The starting design was a 119-residue nanobody directed against an inhibitor I9 domain-containing protein from Eurotiomycetidae. Both chains are numbered sequentially here, with no antibody scheme applied.

Target: MLFNVTLKKDAPPEELEKAKEEARKSGGTIKHEYTLIKGFTVEYPDDHIQVLETTEHLHVEQDGDVRTQ

Starting nanobody: EVQLVESGGGLVQPGGSLRLSCAASGRTSSISATGWFRQAPGQEREFVALIWSRTGSTDYSDSAKGRFTISRDNAKNTVYLQMNSLKPEDTGVYFCAAAVLGRDAAEYWGQGTQVTVSS

Backbone model:
């Protein structure tokens, strides 16, 4: 499962670093860190339950549409 | 793959204006955000402005706010940077960049266009 995580406008910059650490601690793998935008893509195992969620500081969206399985 | 070609750079007097263009080709529908960075000789590349493809939301550096405007022409797959009230400290090479998020995550950069602000 791939998730695209971006920092919301006007959020404190440190919230992005906190989000990356939280993703790593919860079993995520950082697949890409963007330079142009304040964000990253994280991958979790497909059966993983604990993933990052959208907050007041972060927008979290699963990458792509419903996957055919 | 995405290709970016910048244009519109040149020599301009202080207080003048320039409009930079960033024409995108290739898998342009995959682009999530497009922006501008600049680099003066001997300095690190710095963020100038960004526009999100889906929402049209924009973000600017402190040095750009109030003087520069980023915009997008979806029909032409082109992003513009309107630069007004130019100062000598705006001199540098301006790079267009585009981000593709997710599974095919990548960031693409243009070749750069020179902007020189001098009397």
């Amino acid at each position: 499962m791939l998730f695209n995580v971006t920092l919301k406008k006007d959020a404190p910059p440190e919230e992005l670093e906190k989000a990356k650490e939280e993703a790593r601690k919860s079993g995520g793998t950082i697949k890409h860190e963007y330079t142009l935008i304040k964000g990253f893509t994280v991958e979790y195992p497909d059966d993983h339950i604990q993933v990052l969620e959208t907050t007041e500081h972060l927008h979290v969206e699963q990458d792509g549409d419903v996957r055919t399985q | 793959e995405v290709q970016l070609v910048e244009s519109g750079g040149g020599l301009v007097q202080p207080g003048g204006s320039l409009r930079l263009s960033c024409a995108a080709s290739g898998r342009t529908s995959s682009i999530s955000a497009t922006g501008w960075f600049r680099q003066a000789p001997g300095q690190e590349r710095e963020f100038v402005a960004l526009i999100w493809s889906r929402t049209g939301s924009t973000d600017y550096s402190d040095s750009a706010k109030g003087r520069f405007t980023i915009s997008r022409d979806n029909a032409k797959n082109t992003v513009y940077l309107q630069m007004n009230s130019l100062k000598p400290e705006d001199t540098g090479v301006y790079f267009c960049a585009a981000a593709v998020l997710g599974r095919d995550a990548a960031e693409y950069w243009g070749q750069g266009t020179q902007v020189t602000v001098s009397s």

The nanobody sat across the target's Y34–I37 loop and the neighbouring strands, mostly by way of CDR3. Its F37, A97 and A99 gathered around target L36, while L50 and W52 of CDR2 covered target I37. L101 lay against target N4, Y34 and I37, the G102 backbone hydrogen-bonded to target N4, Y34 and T41, and E107 bonded to target T35 and L36. The structures and changes in binding that follow were all calculated, and none was measured.

## Phenylalanine at 101

L101→F was predicted to bind worse than the starting design, which remained the template, the best design so far. The ring kept leucine's contacts with target N4, Y34 and I37 and added T6, so the contacts did not explain the decline.

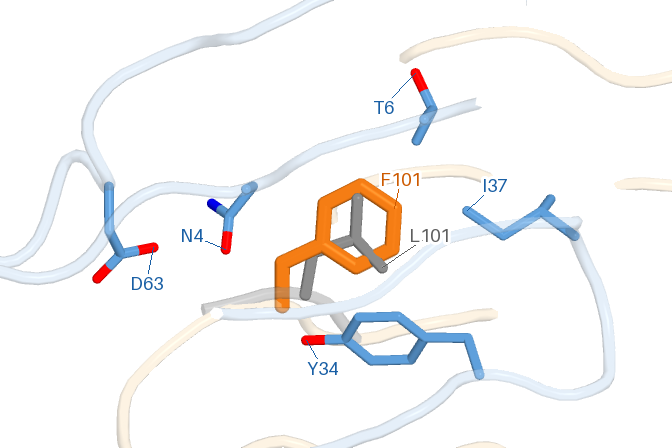
L101→F near target N4, T6, Y34 and I37, with the old side chain gray, the new one orange and target residues blue. In every panel, a dashed line is a polar contact in that particular model; some don't hold up in repeat predictions, and the text doesn't count them.

## Tyrosine at 107

E107→Y was inferior by the score, and the variant could not be placed reliably on the target. Glutamate had hydrogen-bonded to the side chain of target T35 and the backbone of T35 and L36. A carboxylate is well suited to receiving backbone NH groups, a role that a bulky phenol probably could not fill.

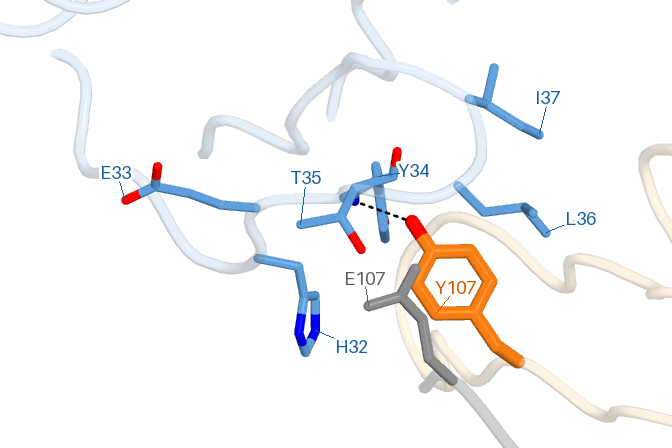
E107→Y beside target Y34, T35 and L36.

## Valine at 97, aspartate at 107

A97→V + E107→D was superior by the score and became the template. Valine lay against target L36, as alanine had. Aspartate kept the backbone bonds to target T35 and L36 and exchanged the bond to the T35 side chain for one to H32. Framework residues F37 and W109 now met target T35, although L50 left target I37 and G102 lost its bond to target T41. The shorter acid may have drawn the loop toward the framework, but the effects of the two replacements could not be separated.

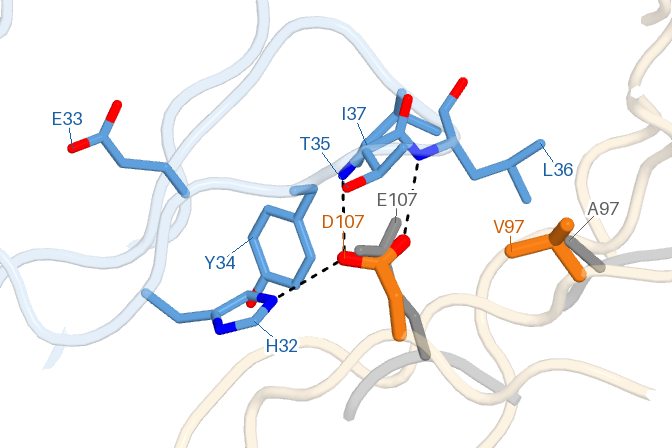
A97→V + E107→D with target H32, Y34, T35 and L36.

## Position 101 alongside V97 and D107

L101→F, made on this new template, was predicted to bind better and was carried forward. The ring touched the same target residues as leucine, N4, Y34 and I37, but its surroundings shifted. A99 gained target Y34 and I37, and A105 reached target T41. Meanwhile V97 eased away from target L36, and the backbone bonds from G102 to target Y34 and from R103 to target D63 disappeared. Since this replacement had hurt the starting design, its value evidently depended on V97, D107 or both, perhaps through how CDR3 was seated.

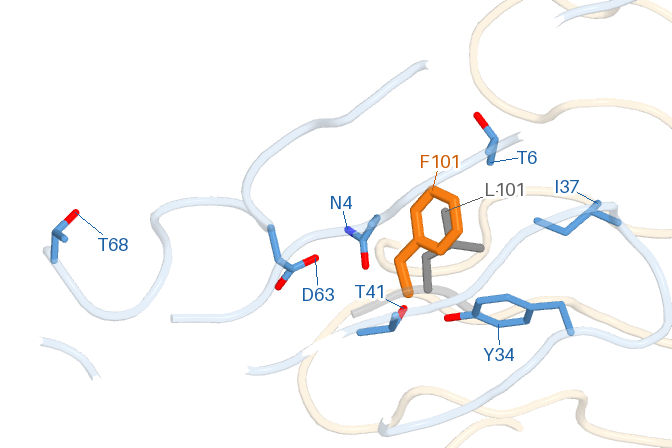
L101→F among target N4, Y34, I37 and T41.

## Serine at 35, histidine at 101

With G35→S + F101→H, predicted binding was far worse and no dependable pose emerged. The nanobody's G35, in CDR1, had only grazed target L36, whereas F101 had packed against target N4, Y34 and I37. A more polar ring may suit that partly greasy patch poorly, or serine may have crowded a space left open by glycine.

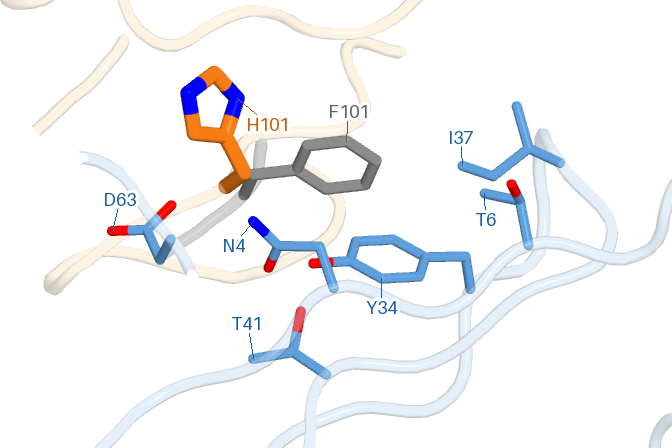
F101→H near target N4, Y34 and I37, with the variant laid onto the earlier design's pose.

## Alanine at 97, isoleucine at 100

V97→A + V100→I proved far inferior by the score. Alanine packed against target L36 more than valine had, but I100 only brushed target Y34, to which the V100 backbone had hydrogen-bonded. Nanobody F37, A99 and A105 lost target T35, I37 and T41 respectively, while L50 returned to target I37 and A105 to target H32 and Y34. This looked like a partial slide back to the starting arrangement, which either replacement could have caused.

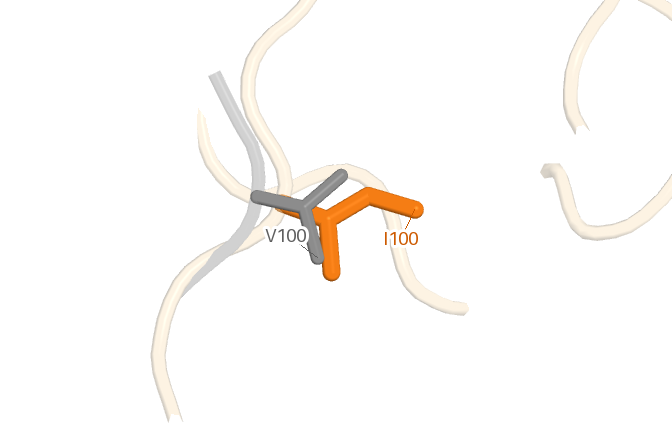
V100→I, with no target residue near enough to be drawn.

## Histidine at 102

G102→H was predicted to bind far worse. The glycine backbone had bonded to both N4 and D63 of the target. Histidine kept the D63 bond and added side-chain bonds to target D63 and D65, yet let go of N4. The new polar contacts apparently could not make up for losing that hold on the strand, or for fitting a ring into a glycine position.

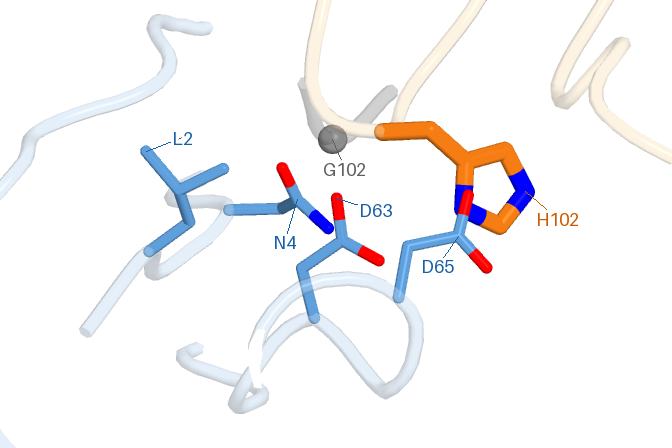
G102→H with target N4, D63 and D65.

## Proline at 34

The variant carrying T34→P in the nanobody's CDR1 was far inferior by the score. Threonine had scarcely reached target L36, and proline made no lasting contact. Further away, F37 lost target T35, and L50 and A99 both lost target L36, although V97 gained it and A105 gained target H32. Proline restricts the backbone and removes an NH, so it may have distorted the surface that cradled the target loop.

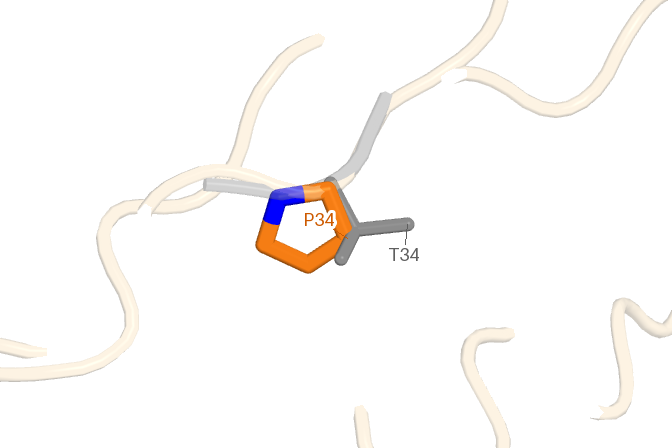
T34→P, with the old binder laid onto the new pose and no target residue close enough to show.

## Tyrosine in place of aspartate 107

D107→Y gave far worse predicted binding and left the pose uncertain. Aspartate had tied together target H32 and the backbone of T35 and L36. Tyrosine had now fared poorly in place of either acid, supporting the view that this site favored a compact carboxylate.

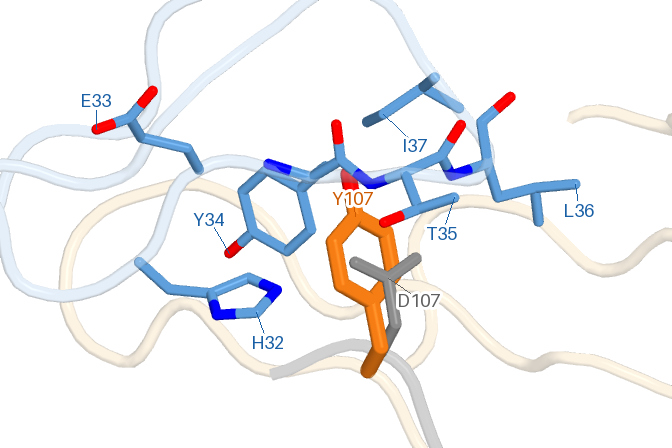
D107→Y beside target H32, T35 and L36, with the variant overlaid on the earlier design's pose.

## Asparagine at 102

G102→N was about level with the template by the score and was not adopted. Asparagine gave up the backbone bond to target D63, but kept the one to N4 and bonded to both through its side chain. It also tolerates many backbone conformations typical of glycine. Either feature could explain why it was accommodated where histidine was not.

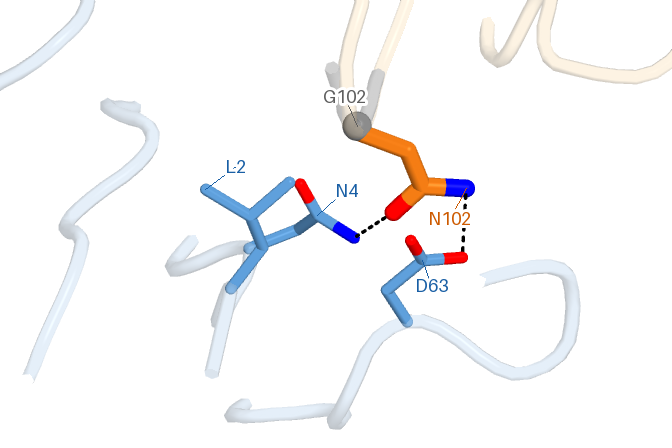
G102→N with target N4 and D63.

## Glycine at 106, glutamate at 107

A106→G + D107→E was predicted to bind worse. Position 106 stayed marginal to target H32 and Y34. Glutamate held the backbone of target T35 and L36, but its hydrogen bonding moved from H32 back to the T35 side chain. F37 and W109 lost target T35, and A99 lost target L36. The framework contacts with T35 had thus come and gone with aspartate, which suggested that the shorter acid fitted better, though a more flexible G106 may also have mattered.

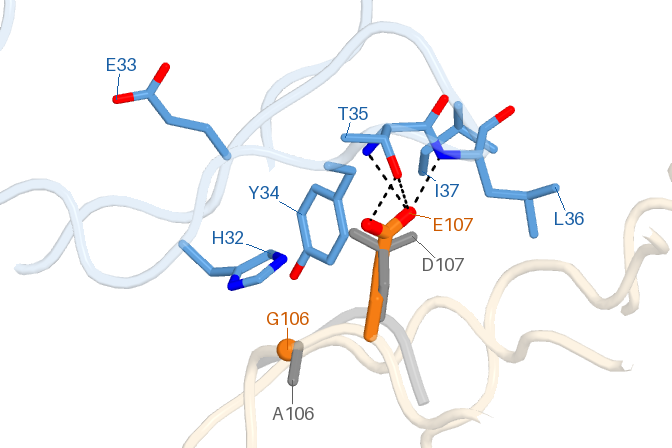
A106→G + D107→E near target H32, Y34, T35 and L36.

## Proline at 97

By the score, V97→P was inferior. Proline packed against target L36, which valine had hardly touched, so the contacts did not account for the result. One possibility is that it disturbed the strand leading into CDR3.

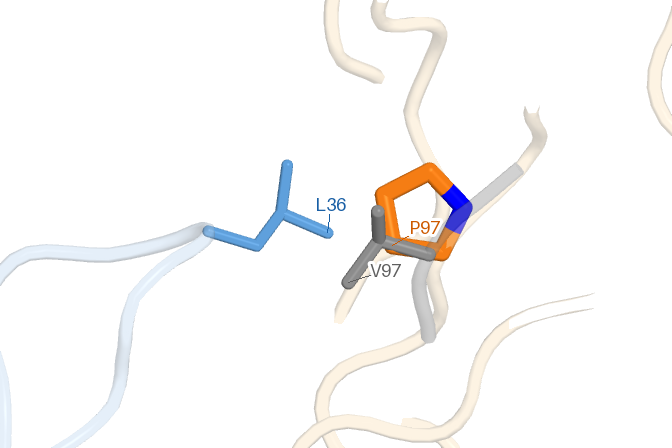
V97→P next to target L36.

## Proline at 52, isoleucine at 106

Predicted binding was far worse for W52→P + A106→I. The tryptophan had covered target I37, and proline made no steady contact in its place. Isoleucine remained as peripheral to target H32 and Y34 as alanine had been. Uncovering I37 was the likelier cause, although neither replacement was tried alone.

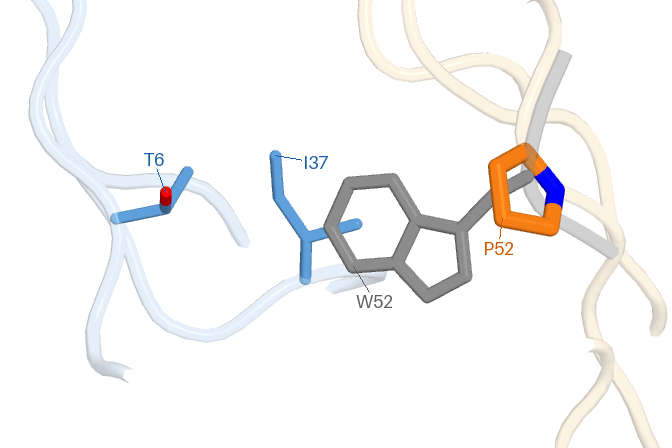
W52→P with target T6 and I37.

## Glutamine at 102, leucine at 106

G102→Q + A106→L came out far inferior by the score. Leucine gained packing against target H32. Glutamine packed against target D63 and kept the backbone bond to it, but lost the one to N4, as histidine had. That fitted the idea that position 102 needed to hold N4, though leucine may have shared the blame.

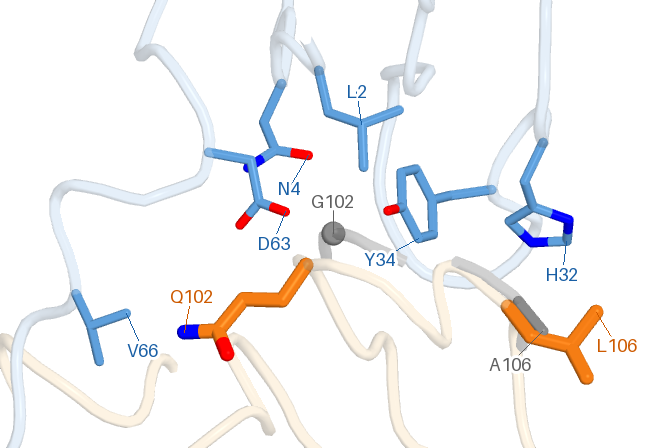
G102→Q + A106→L near target N4, H32, Y34 and D63.

## Arginine at 50

L50→R left predicted binding essentially unchanged, and the template kept leucine. Arginine still packed against target L36 and added a hydrogen bond to its backbone. Its long aliphatic stem probably stood in for leucine, while the cost of partly burying a charge may have cancelled the new bond.

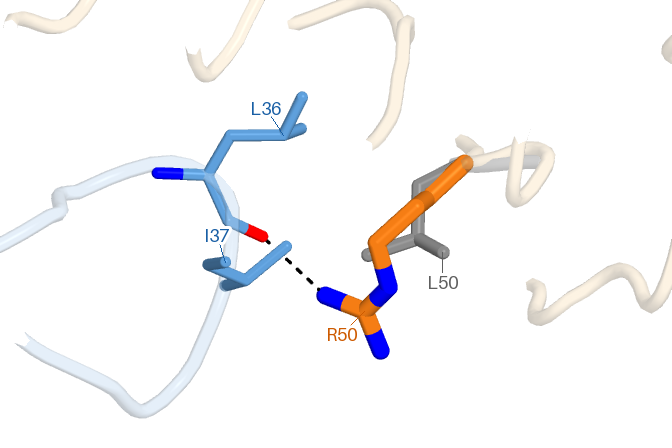
L50→R beside target L36 and I37.

## Lysine at 100, proline at 101

V100→K + F101→P was predicted to bind far worse. The backbone bond from position 100 to target Y34 was lost, and proline reached only target N4, leaving the Y34 and I37 surface that phenylalanine had covered. New contacts from V97 to target L36 and from A105 to target H32 did not compensate. Lost packing and a constrained CDR3 backbone were both plausible causes.

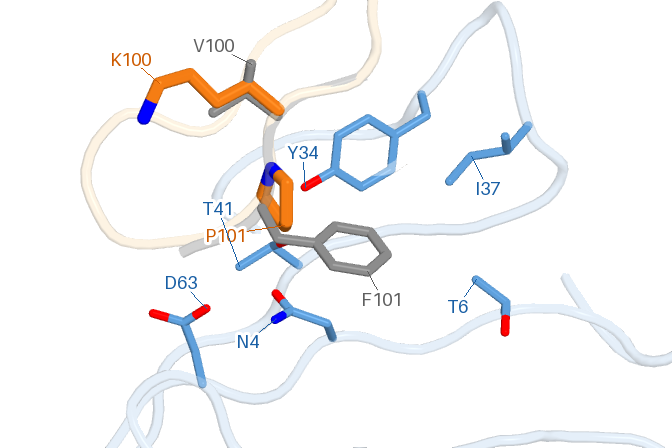
V100→K + F101→P with target N4, Y34 and I37.

## What the target favored

The best design carried A97→V + L101→F + E107→D. It was predicted to bind far better than the starting nanobody, and its interface was modelled with confidence.

Final nanobody: EVQLVESGGGLVQPGGSLRLSCAASGRTSSISATGWFRQAPGQEREFVALIWSRTGSTDYSDSAKGRFTISRDNAKNTVYLQMNSLKPEDTGVYFCVAAVFGRDAADYWGQGTQVTVSS

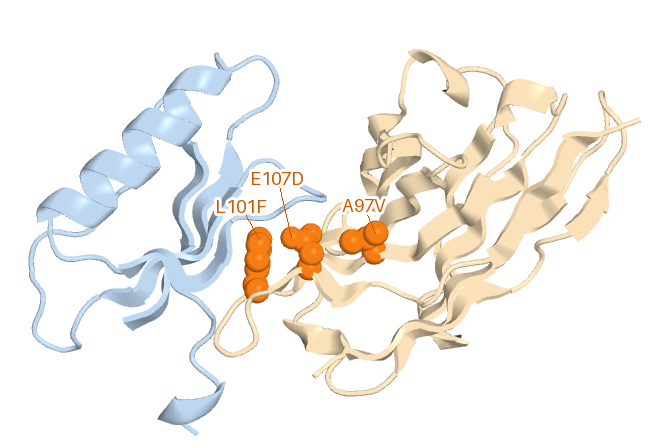
The final complex, with the target pale blue, the nanobody pale orange and the side chains that differ from the start shown as orange spheres.

The predictions favored a binder that gripped the target's Y34–I37 loop with both hydrogen bonds and hydrophobic packing. The polar anchor was an acid at 107, with aspartate in the best design bonding to target H32 and the backbone of T35 and L36. Around it, nanobody F37 and W109 packed against target T35, F37, F47, L50 and A99 surrounded target L36, and W52 covered target I37. Position 50 accepted arginine as well as leucine.

In CDR3, the predictions favored a hydrophobic side chain at 101 against target N4, Y34 and I37, with phenylalanine superior only once V97 and D107 were present. They also favored keeping V100, whose backbone bonded to target Y34, and glycine or asparagine at 102 to hold target N4 and D63.

The replacements to avoid were tyrosine at 107, histidine at 102 and proline at nanobody positions 34 and 97. Proline at 52 or 101, glutamine at 102 and larger residues at 100 or 106 were also suspect, though seen only in pairs. Added contacts often failed to help, and the better designs appeared to be those that preserved the backbone hydrogen bonds to the target's loop and N4.